# Tuning an antibody Fv against a bacterial helix-turn-helix protein

The target, a bacterial helix-turn-helix family protein: MQVRIKEIMVEKGVSSVSLADTIGVSKVTVSNLINNKTMPSVETLEKIASALDVPMWQLFASPVEVTDKSELTALIQYKENFYKADTIEELENIVAKIKVK

The starting antibody Fv: VH: EVQLQQSGPELEKPGASVKISCKASGYNFTYGFVNWVKQSNGKSLEWIGNIAPYTGKTSYNQKFKGRATLTVDKSSSTAYMQLKSLTSEDSAVYYCARGDILTDVLDYWGQGTTLTVSS VL: DIQMTQSPASLSASVGETVTITCRASKNVDFFVAWYQQKQGKSPQLLVYNANNLAEGVPSRFSGSGSGTQFSLKINSLQPEDFGSYYCQHDVMYPLTFGGGTKLEIK

Here is the predicted structure of the unmutated complex.
């Protein structure tokens, strides 16, 4: 699973040193995160989302990509999983899977 | 082409203030930090601080905190550094430089602004 | 603050020679060192970032190396346009700090 940390840093003008300082990690740690060399914990992702001033789901999906393809865009967090639906039928399938579990 | 065009030379007296401008062109002004660097005696380089044009957030070298003020005008793609309570030790060349978001490296520099502080 | 100690302070060399400038950090800076060239009367220009990456347009006769606290800039086959001053800089944390510089004079 890849995250959009690098892209959002560029969009928001948040430097690697600034991000490292804000979330309390080394610049090496930030370098590893932005180059996809380590998988961040949920806690680390929360700190990054807060530092970048974006909702956590944007770390996984572009808002532009989510809205350009269909009249329906749904991003659902259930427990520790994210689901994306671009149609009513896909949304219904996600709900059905969640209900069975 | 990325360019940083600085305002011209300044001559001031001790105790005065000065404001130096840095106009950016050739890139999206919000995609980089504007850093300010002092060069003393044509040799020593000191980082003063930087500003993120998108948010206006600043970071300062403690040596200059309280005396240096960094601002931006996004509509004109211009960054400013104000330095107050000048002394003769502030006589130097001052550069603005673009900081790369990911590496923090100063990849493009302005031409420099000479400040002379004398009684 | 992290101090960068650069040596030598000045250096004379002939065209065609190979020269090396060194930089020592007072604390571990990993690979987060940049090198800048400043020709007389001009602003600094980036040569190397992250210890060993050449900036765009920099001739391959320049190379950087090192990690941790010890770093070097090497110039192979020195050219007349290479004279000027060279600075190392760390960018691991704020404040960013520079070495004292090396003035390279061509004989």
């Amino acid at each position: 699973m890849q995250v959009r940390i690098k892209e959002i840093m560029v969009e928001k003008g948040v430097s690697s040193v600034s991000l490292a300082d804000t979330i309390g990690v080394s610049k090496v740690t930030v370098s590893n995160l932005i180059n996809n060399k380590t998988m961040p914990s949920v806690e680390t992702l929360e700190k990054i989302a807060s530092a970048l001033d974006v909702p956590m789901w944007q770390l996984f999906a572009s808002p532009v990509e989510v809205t350009d393809k269909s009249e329906l865009t749904a991003l659902i967090q259930y427990k520790e999983n994210f689901y994306k639906a671009d149609t009513i039928e896909e949304l219904e399938n996600i709900v059905a899977k969640i209900k069975v579990k | 082409e990325v360019q940083l065009q600085q305002s011209g030379p300044e001559l001031e007296k001790p105790g005065a203030s000065v404001k130096i401008s840095c106009k950016a062109s050739g890139y999206n002004f919000t995609y980089g930090f504007v850093n300010w660097v002092k060069q003393s005696n044509g040799k020593s380089l000191e980082w003063i601080g930087n500003i993120a044009p998108y948010t206006g957030k600043t970071s300062y070298n403690q040596k200059f905190k309280g005396r240096a003020t960094l601002t931006v005008d996004k509509s004109s793609s211009t960054a400013y550094m104000q330095l107050k309570s000048l002394t003769s030790e502030d006589s130097a060349v001052y550069y603005c430089a673009r900081g790369d978001i990911l590496t923090d490296v100063l990849d493009y520099w302005g031409q420099g602004t000479t400040l002379t502080v004398s009684s | 603050d992290i101090q960068m100690t650069q040596s030598p302070a000045s250096l004379s060399a002939s065209v065609g020679e190979t020269v090396t400038i060194t930089c020592r950090a007072s604390k571990n800076v990993d690979f987060f060192v940049a090198w800048y060239q400043q020709k007389q009367g001009k602003s600094p220009q980036l040569l190397v970032y992250n210890a060993n990456n050449l900036a765009e347009g920099v001739p391959s006769r320049f190379s950087g190396s090192g990690s941790g606290t010890q770093f070097s800039l090497k110039i192979n086959s020195l050219q007349p346009e290479d004279f000027g001053s060279y600075y190392c800089q760390h960018d691991v944390m704020y404040p960013l700090t520079f070495g004292g510089g090396t003035k390279l004079e061509i004989k």

The site covers the target's helical residues from Lys6 to Ser31 and the loop Gly13, Val14, Ser15. Antibody residues carry H: (heavy) or L: (light) and are numbered sequentially along each chain; unprefixed residues are the target's. Every structure and binding effect here is a computer prediction, not a measurement.

## Step 1

Three mutations come together: H:phenylalanine 33 to tyrosine, H:alanine 52 to histidine and H:aspartate 104 to methionine. H:Phe33 covers the Gly13 loop, and H:Ala52 grazes Gly13. H:Asp104, in CDR-H3, hydrogen-bonds to Ser15 and the Val17 backbone and salt-bridges Lys27.

The result is a large predicted loss, with no reliable binding pose. Methionine cannot replace those polar links, though the other larger side chains may also interfere.

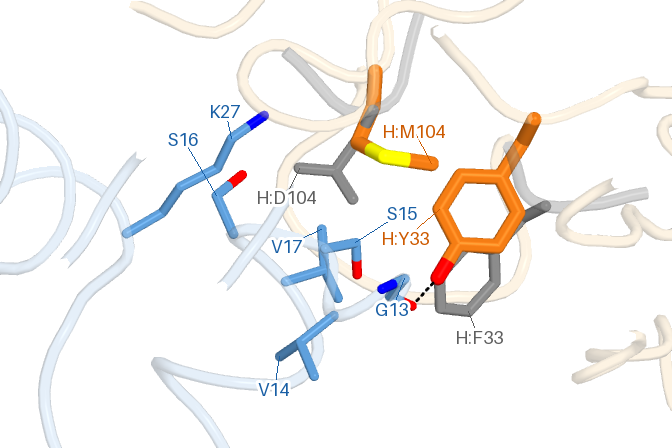
H:Asp104 to methionine and H:Phe33 to tyrosine near Gly13–Val17 and Lys27, with old side chains gray, new ones orange and target residues blue. Dashes in these pictures mark polar contacts in a single prediction; the text counts only contacts that most of the models share.

## Step 2

CDR-H3 takes H:isoleucine 101 to leucine and H:threonine 103 to tryptophan. H:Ile101 rests against Met9, Val10 and Gly13 and pairs backbones with Ser16; H:Thr103 bonds to Lys27 through its backbone.

Computed binding goes down. The tryptophan reaches Ser31, but H:Leu101 shifts toward Lys6 and loses Ser16, while H:Asp104 loses Ser15. The bulky ring may displace the loop.

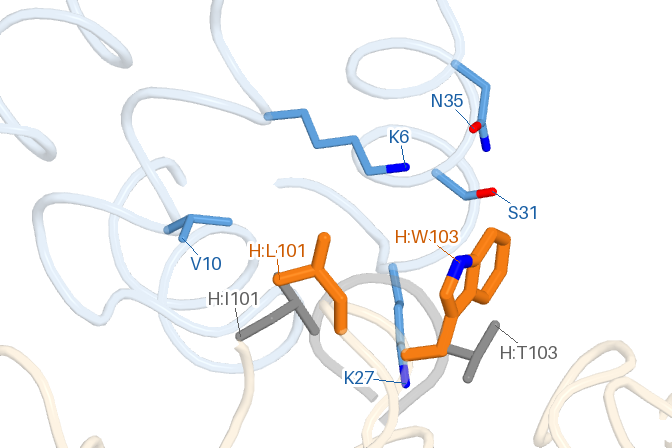
H:Ile101 to leucine and H:Thr103 to tryptophan near Lys6, Val10, Lys27 and Ser31, with the old binder overlaid on the new pose.

## Step 3

Here we have H:tyrosine 31 to leucine and L:valine 92 to leucine. The tyrosine only brushes Val10, and the valine skims Val17 and Lys27.

Predicted binding is essentially unchanged. H:Leu31 meets Glu11, L:Leu92 stays peripheral, and H:Phe33 loses Gly13, so the small shifts may cancel.

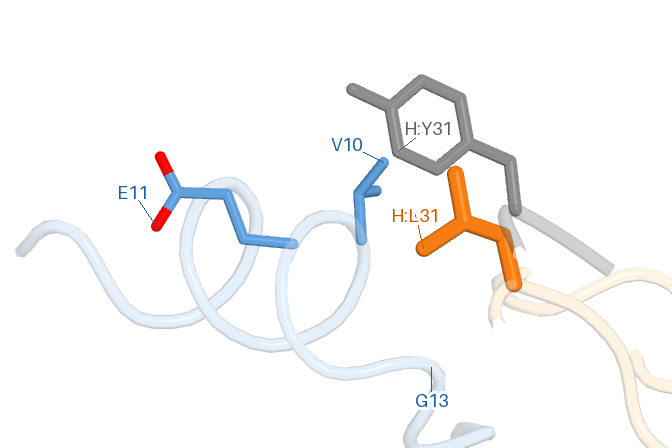
H:Tyr31 to leucine beside Val10, Glu11 and Gly13.

## Step 4

H:tyrosine 31 to arginine is paired with L:phenylalanine 31 to leucine. The old rings make glancing contact with Val10 and Ser31, respectively.

Computed binding holds level. H:Arg31 leans on Val10 without hydrogen bonding, and L:Leu31 makes no lasting contact. Neither ring seems to contribute much.

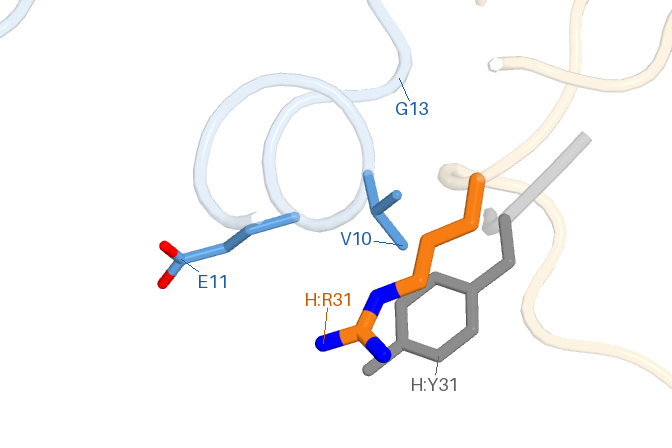
H:Tyr31 to arginine beside Val10, Glu11 and Gly13.

## Step 5

The mutations are H:lysine 57 to glutamate and L:phenylalanine 32 to methionine. The lysine lies loosely near Ser18 and Thr22; the phenylalanine sits against Lys27 and Val28.

A predicted loss follows. H:Glu57 loses touch with the target, while L:Met32 keeps both partners. A flexible chain may cover them less well than a ring, or nearby Asp21 may repel the glutamate.

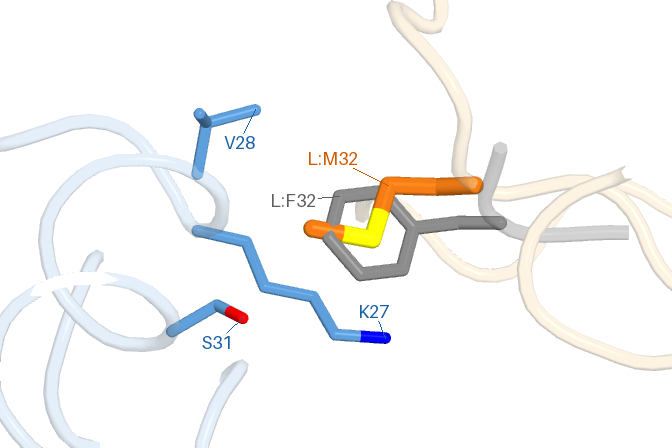
L:Phe32 to methionine beside Lys27, Val28 and Ser31.

## Step 6

This step combines H:tyrosine 31 to lysine with H:isoleucine 101 to leucine. The tyrosine skims Val10, and the isoleucine contacts Met9, Val10, Gly13 and the Ser16 backbone.

Computed binding goes up, making this the current lead. H:Lys31 hydrogen-bonds to the backbone of Val10 and Glu11, where a helix ends and exposed carbonyls suit a positive charge. H:Leu101 lies along Gly13, Val14 and Ser15 and keeps the Ser16 bond, hinting that tryptophan was the trouble in step 2. Either mutation could supply the gain.

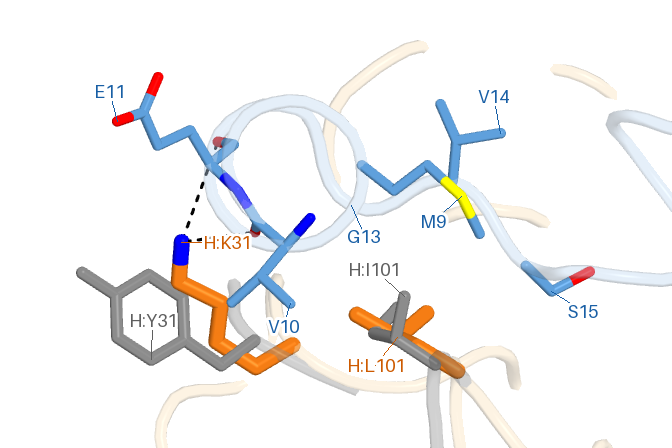
H:Ile101 to leucine and H:Tyr31 to lysine beside Met9–Ser15.

## Step 7

Next come H:phenylalanine 33 to proline, H:leucine 101 to lysine and L:aspartate 91 to asparagine. The phenylalanine touches Val14, Ser15 and Ser18, the leucine lines the Gly13 loop, and the aspartate salt-bridges Lys27.

Predicted binding drops sharply. H:Pro33 hardly reaches the target, H:Lys101 moves toward Val10, and H:Lys31 loses its hydrogen bonds. L:Asn91 still bonds to Lys27 but lacks a charge. Poorer packing and the missing salt bridge probably add up.

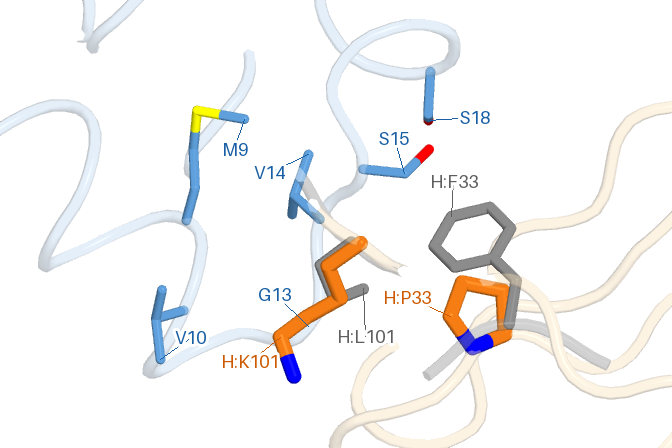
H:Leu101 to lysine and H:Phe33 to proline near Val10, Gly13–Ser15 and Ser18.

## Step 8

The current lead receives H:leucine 102 to proline, L:aspartate 91 to threonine and L:tyrosine 94 to arginine. H:Leu102 contacts Lys6 and bonds to Ser16 through its backbone, L:Asp91 pairs with Lys27, and L:Tyr94 spans Val17, Ser18 and Asp21.

This gives a large predicted loss. The proline keeps Lys6 and Ser16, and the arginine bonds to Ser18, but L:Thr91 offers Lys27 only hydrogen bonds. H:Lys57 also loses a bond to Thr22. The missing charge is a plausible cause, though it is not tested alone.

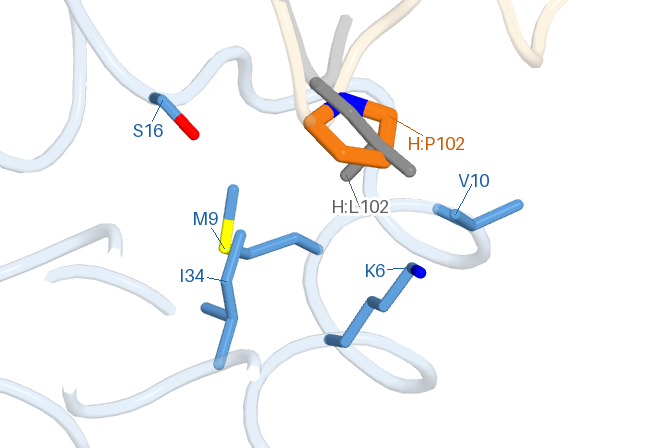
H:Leu102 to proline near Lys6, Val10, Ser16 and Ile34.

## Step 9

H:phenylalanine 33 to histidine accompanies H:aspartate 104 to phenylalanine. The old ring covers Val14, Ser15 and Ser18, while the aspartate links Ser15, Val17 and Lys27.

Computed binding falls steeply, and no dependable pose emerges. The aspartate sits at the start of a helix, where free backbone NH groups welcome a carboxylate; a phenyl ring presumably leaves them unsatisfied.

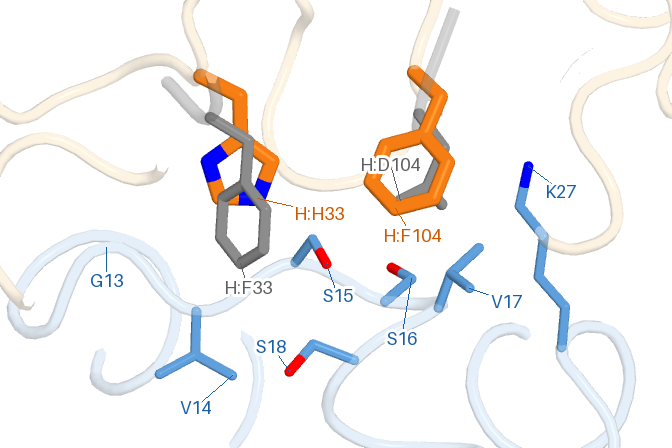
H:Asp104 to phenylalanine and H:Phe33 to histidine near Gly13–Ser18 and Lys27.

## Step 10

The pair here is H:alanine 52 to leucine, at the edge of Gly13, and H:aspartate 104 to leucine, where the carboxylate holds Ser15, Val17 and Lys27.

The predicted loss is large, again without a trustworthy pose. Leucine roughly matches aspartate's shape, suggesting that polarity matters, although crowding at H:52 could contribute.

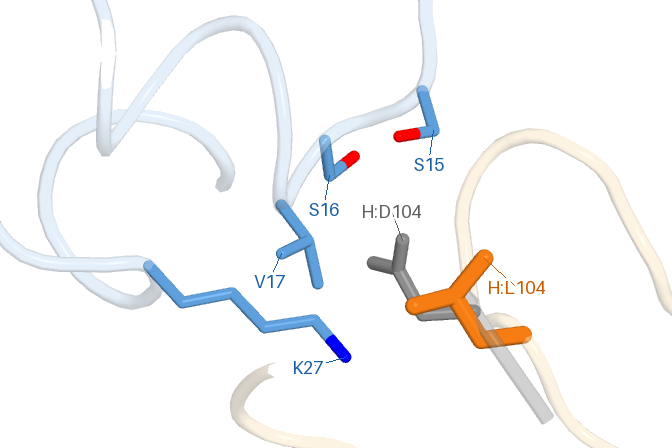
H:Asp104 to leucine beside Ser15–Val17 and Lys27.

## Step 11

Now it is H:lysine 31 to aspartate and H:aspartate 104 to glycine. The lysine bonds to the Val10 and Glu11 backbone, and the aspartate to Ser15, Val17 and Lys27.

Computed binding goes far down. H:Asp31 makes no stable contact, and H:Gly104 merely grazes Lys27. Neither adds bulk, so lost polar interactions are the likelier explanation.

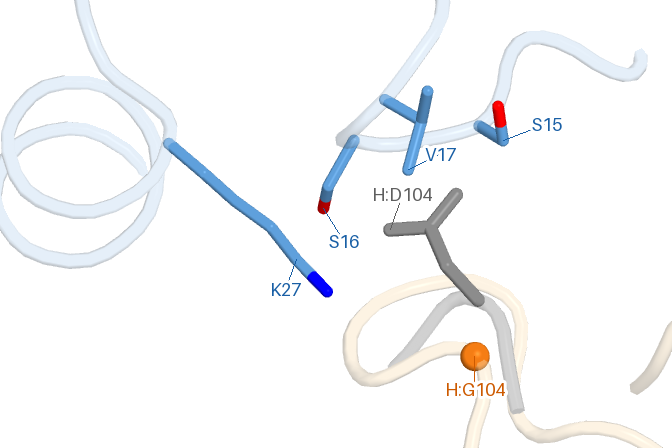
H:Asp104 to glycine beside Ser15–Val17 and Lys27.

## Step 12

H:tyrosine 54 to alanine comes with L:methionine 93 to arginine. In the current lead these residues only brush Lys12 and Val17, respectively.

A predicted gain results, and both mutations carry forward. The new residues remain marginal, and L:Tyr94 even loses Ser18 and Asp21. The contacts do not explain this improvement.

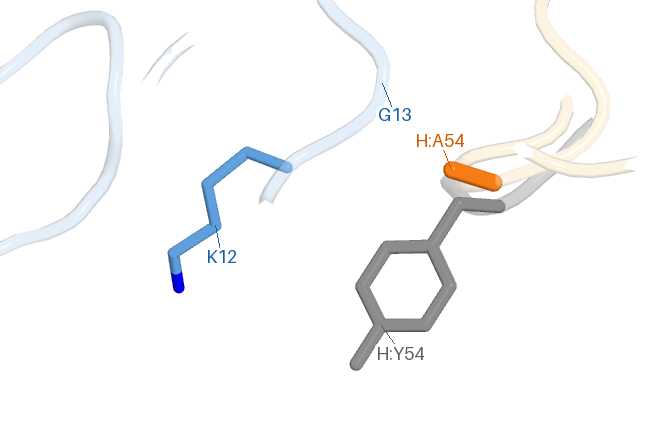
H:Tyr54 to alanine beside Lys12 and Gly13.

## Step 13

The mutations are H:leucine 102 to isoleucine, H:valine 105 to serine and L:leucine 96 to phenylalanine. H:Leu102 touches Lys6 and Ile34 and bonds to Ser16; the other two make no persistent target contact.

Computed binding rises, and all three join the current lead. H:Ile102 keeps Lys6 and Ser16, H:Ser105 stays off the target, and L:Phe96 reaches Val17. That added hydrophobic contact may be the reason, but its effect is not isolated.

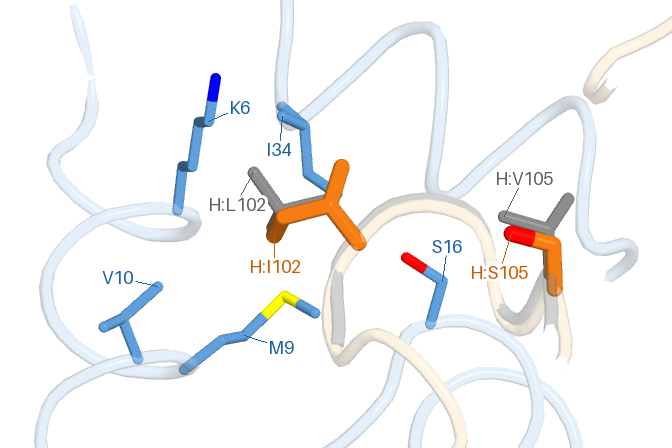
H:Leu102 to isoleucine and H:Val105 to serine, shown with Lys6, Val10, Ser16 and Ile34.

## Step 14

This step tries H:threonine 30 to leucine and H:aspartate 104 to glutamate. The threonine skims Gly13, while the aspartate ties Ser15 and Val17 to Lys27.

The outcome is a predicted loss. H:Leu30 stays peripheral. H:Glu104 keeps Ser15 and Val17 and adds a bond to the Ser16 backbone, but the Lys27 salt bridge disappears, as do the H:Lys31 hydrogen bonds. The longer acid apparently cannot serve both sides at once.

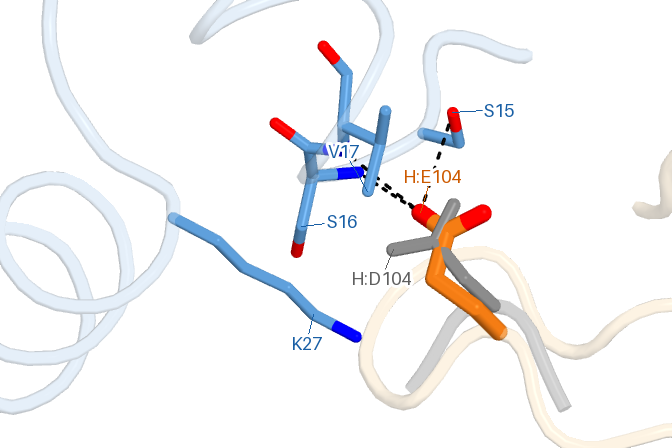
H:Asp104 to glutamate beside Ser15–Val17 and Lys27.

## Step 15

H:aspartate 104 to glycine is combined with L:aspartate 91 to glutamate. Both aspartates salt-bridge Lys27, and H:Asp104 also holds Ser15 and Val17.

Computed binding goes down heavily. The glycine has no steady partner, and L:Glu91 keeps only its backbone bond to Lys27. With both salt bridges gone, it seems an acid helps only when properly placed.

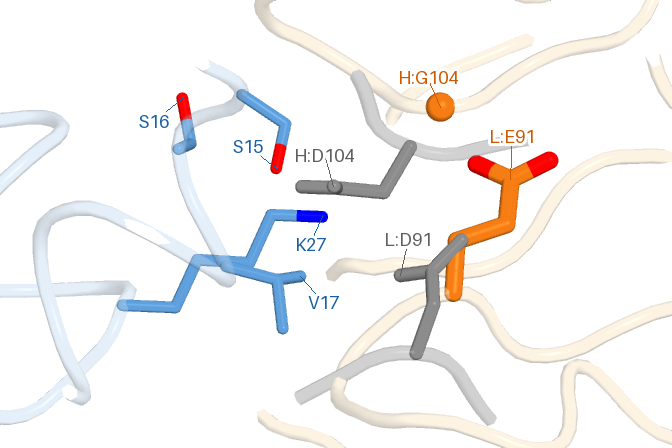
H:Asp104 to glycine and L:Asp91 to glutamate near Ser15–Val17 and Lys27.

## Step 16

CDR-H1 takes H:lysine 31 to histidine and H:phenylalanine 33 to threonine. The lysine bonds to the Val10 and Glu11 backbone; the phenylalanine covers Val14, Ser15 and Ser18.

Predicted binding stays about the same, and the current lead stands. H:His31 touches Val10 without hydrogen bonds, H:Thr33 just reaches Ser15, and H:Leu101 gains a further backbone-mediated bond to Ser16. That may compensate, or these CDR-H1 contacts may matter less than they appear to.

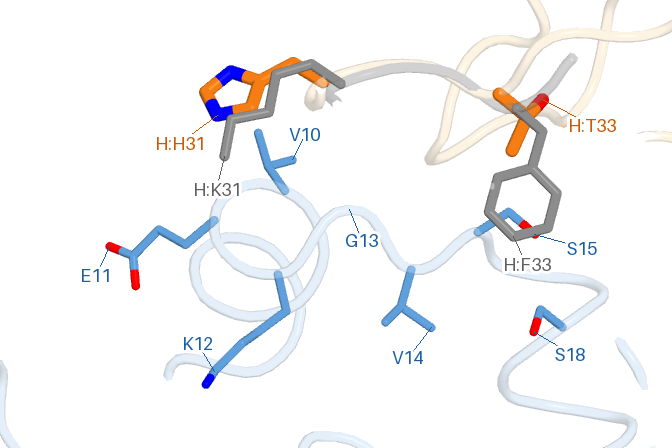
H:Lys31 to histidine and H:Phe33 to threonine near Val10–Ser15 and Ser18.

## The resulting design and what the target wants

The best design, from step 13: VH: EVQLQQSGPELEKPGASVKISCKASGYNFTKGFVNWVKQSNGKSLEWIGNIAPATGKTSYNQKFKGRATLTVDKSSSTAYMQLKSLTSEDSAVYYCARGDLITDSLDYWGQGTTLTVSS VL: DIQMTQSPASLSASVGETVTITCRASKNVDFFVAWYQQKQGKSPQLLVYNANNLAEGVPSRFSGSGSGTQFSLKINSLQPEDFGSYYCQHDVRYPFTFGGGTKLEIK

It carries H:Lys31, H:Ala54, H:Leu101, H:Ile102, H:Ser105, L:Arg93 and L:Phe96, with a confidently modelled interface and a large predicted gain over the start.

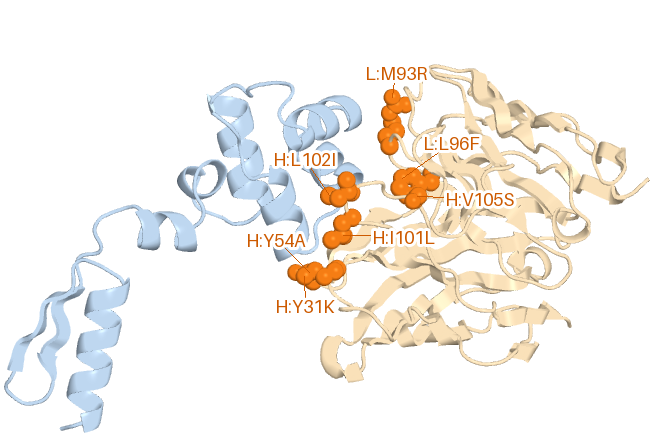
The whole final complex, with the target pale blue, the binder pale orange and side chains that differ from the start as orange spheres.

The predictions favor aspartate at H:104, joining Ser15, the Val17 backbone and Lys27, and another at L:91, also facing Lys27. Every variant replacing either fares worse, though always alongside other mutations.

Around this polar core, they favor aliphatic side chains at H:101 and H:102, with the CDR-H3 backbone bonded to Ser16 and Lys27. Aromatic rings suit L:32, against Lys27 and Val28, and L:94 and L:96, against Val17. H:Lys31, H:Phe33 and H:Lys57 add peripheral contacts, though the first two appear replaceable.

Avoid neutralizing or lengthening either key aspartate, and be wary of bulk at H:52 or H:103 and of an acid at H:31 or H:57.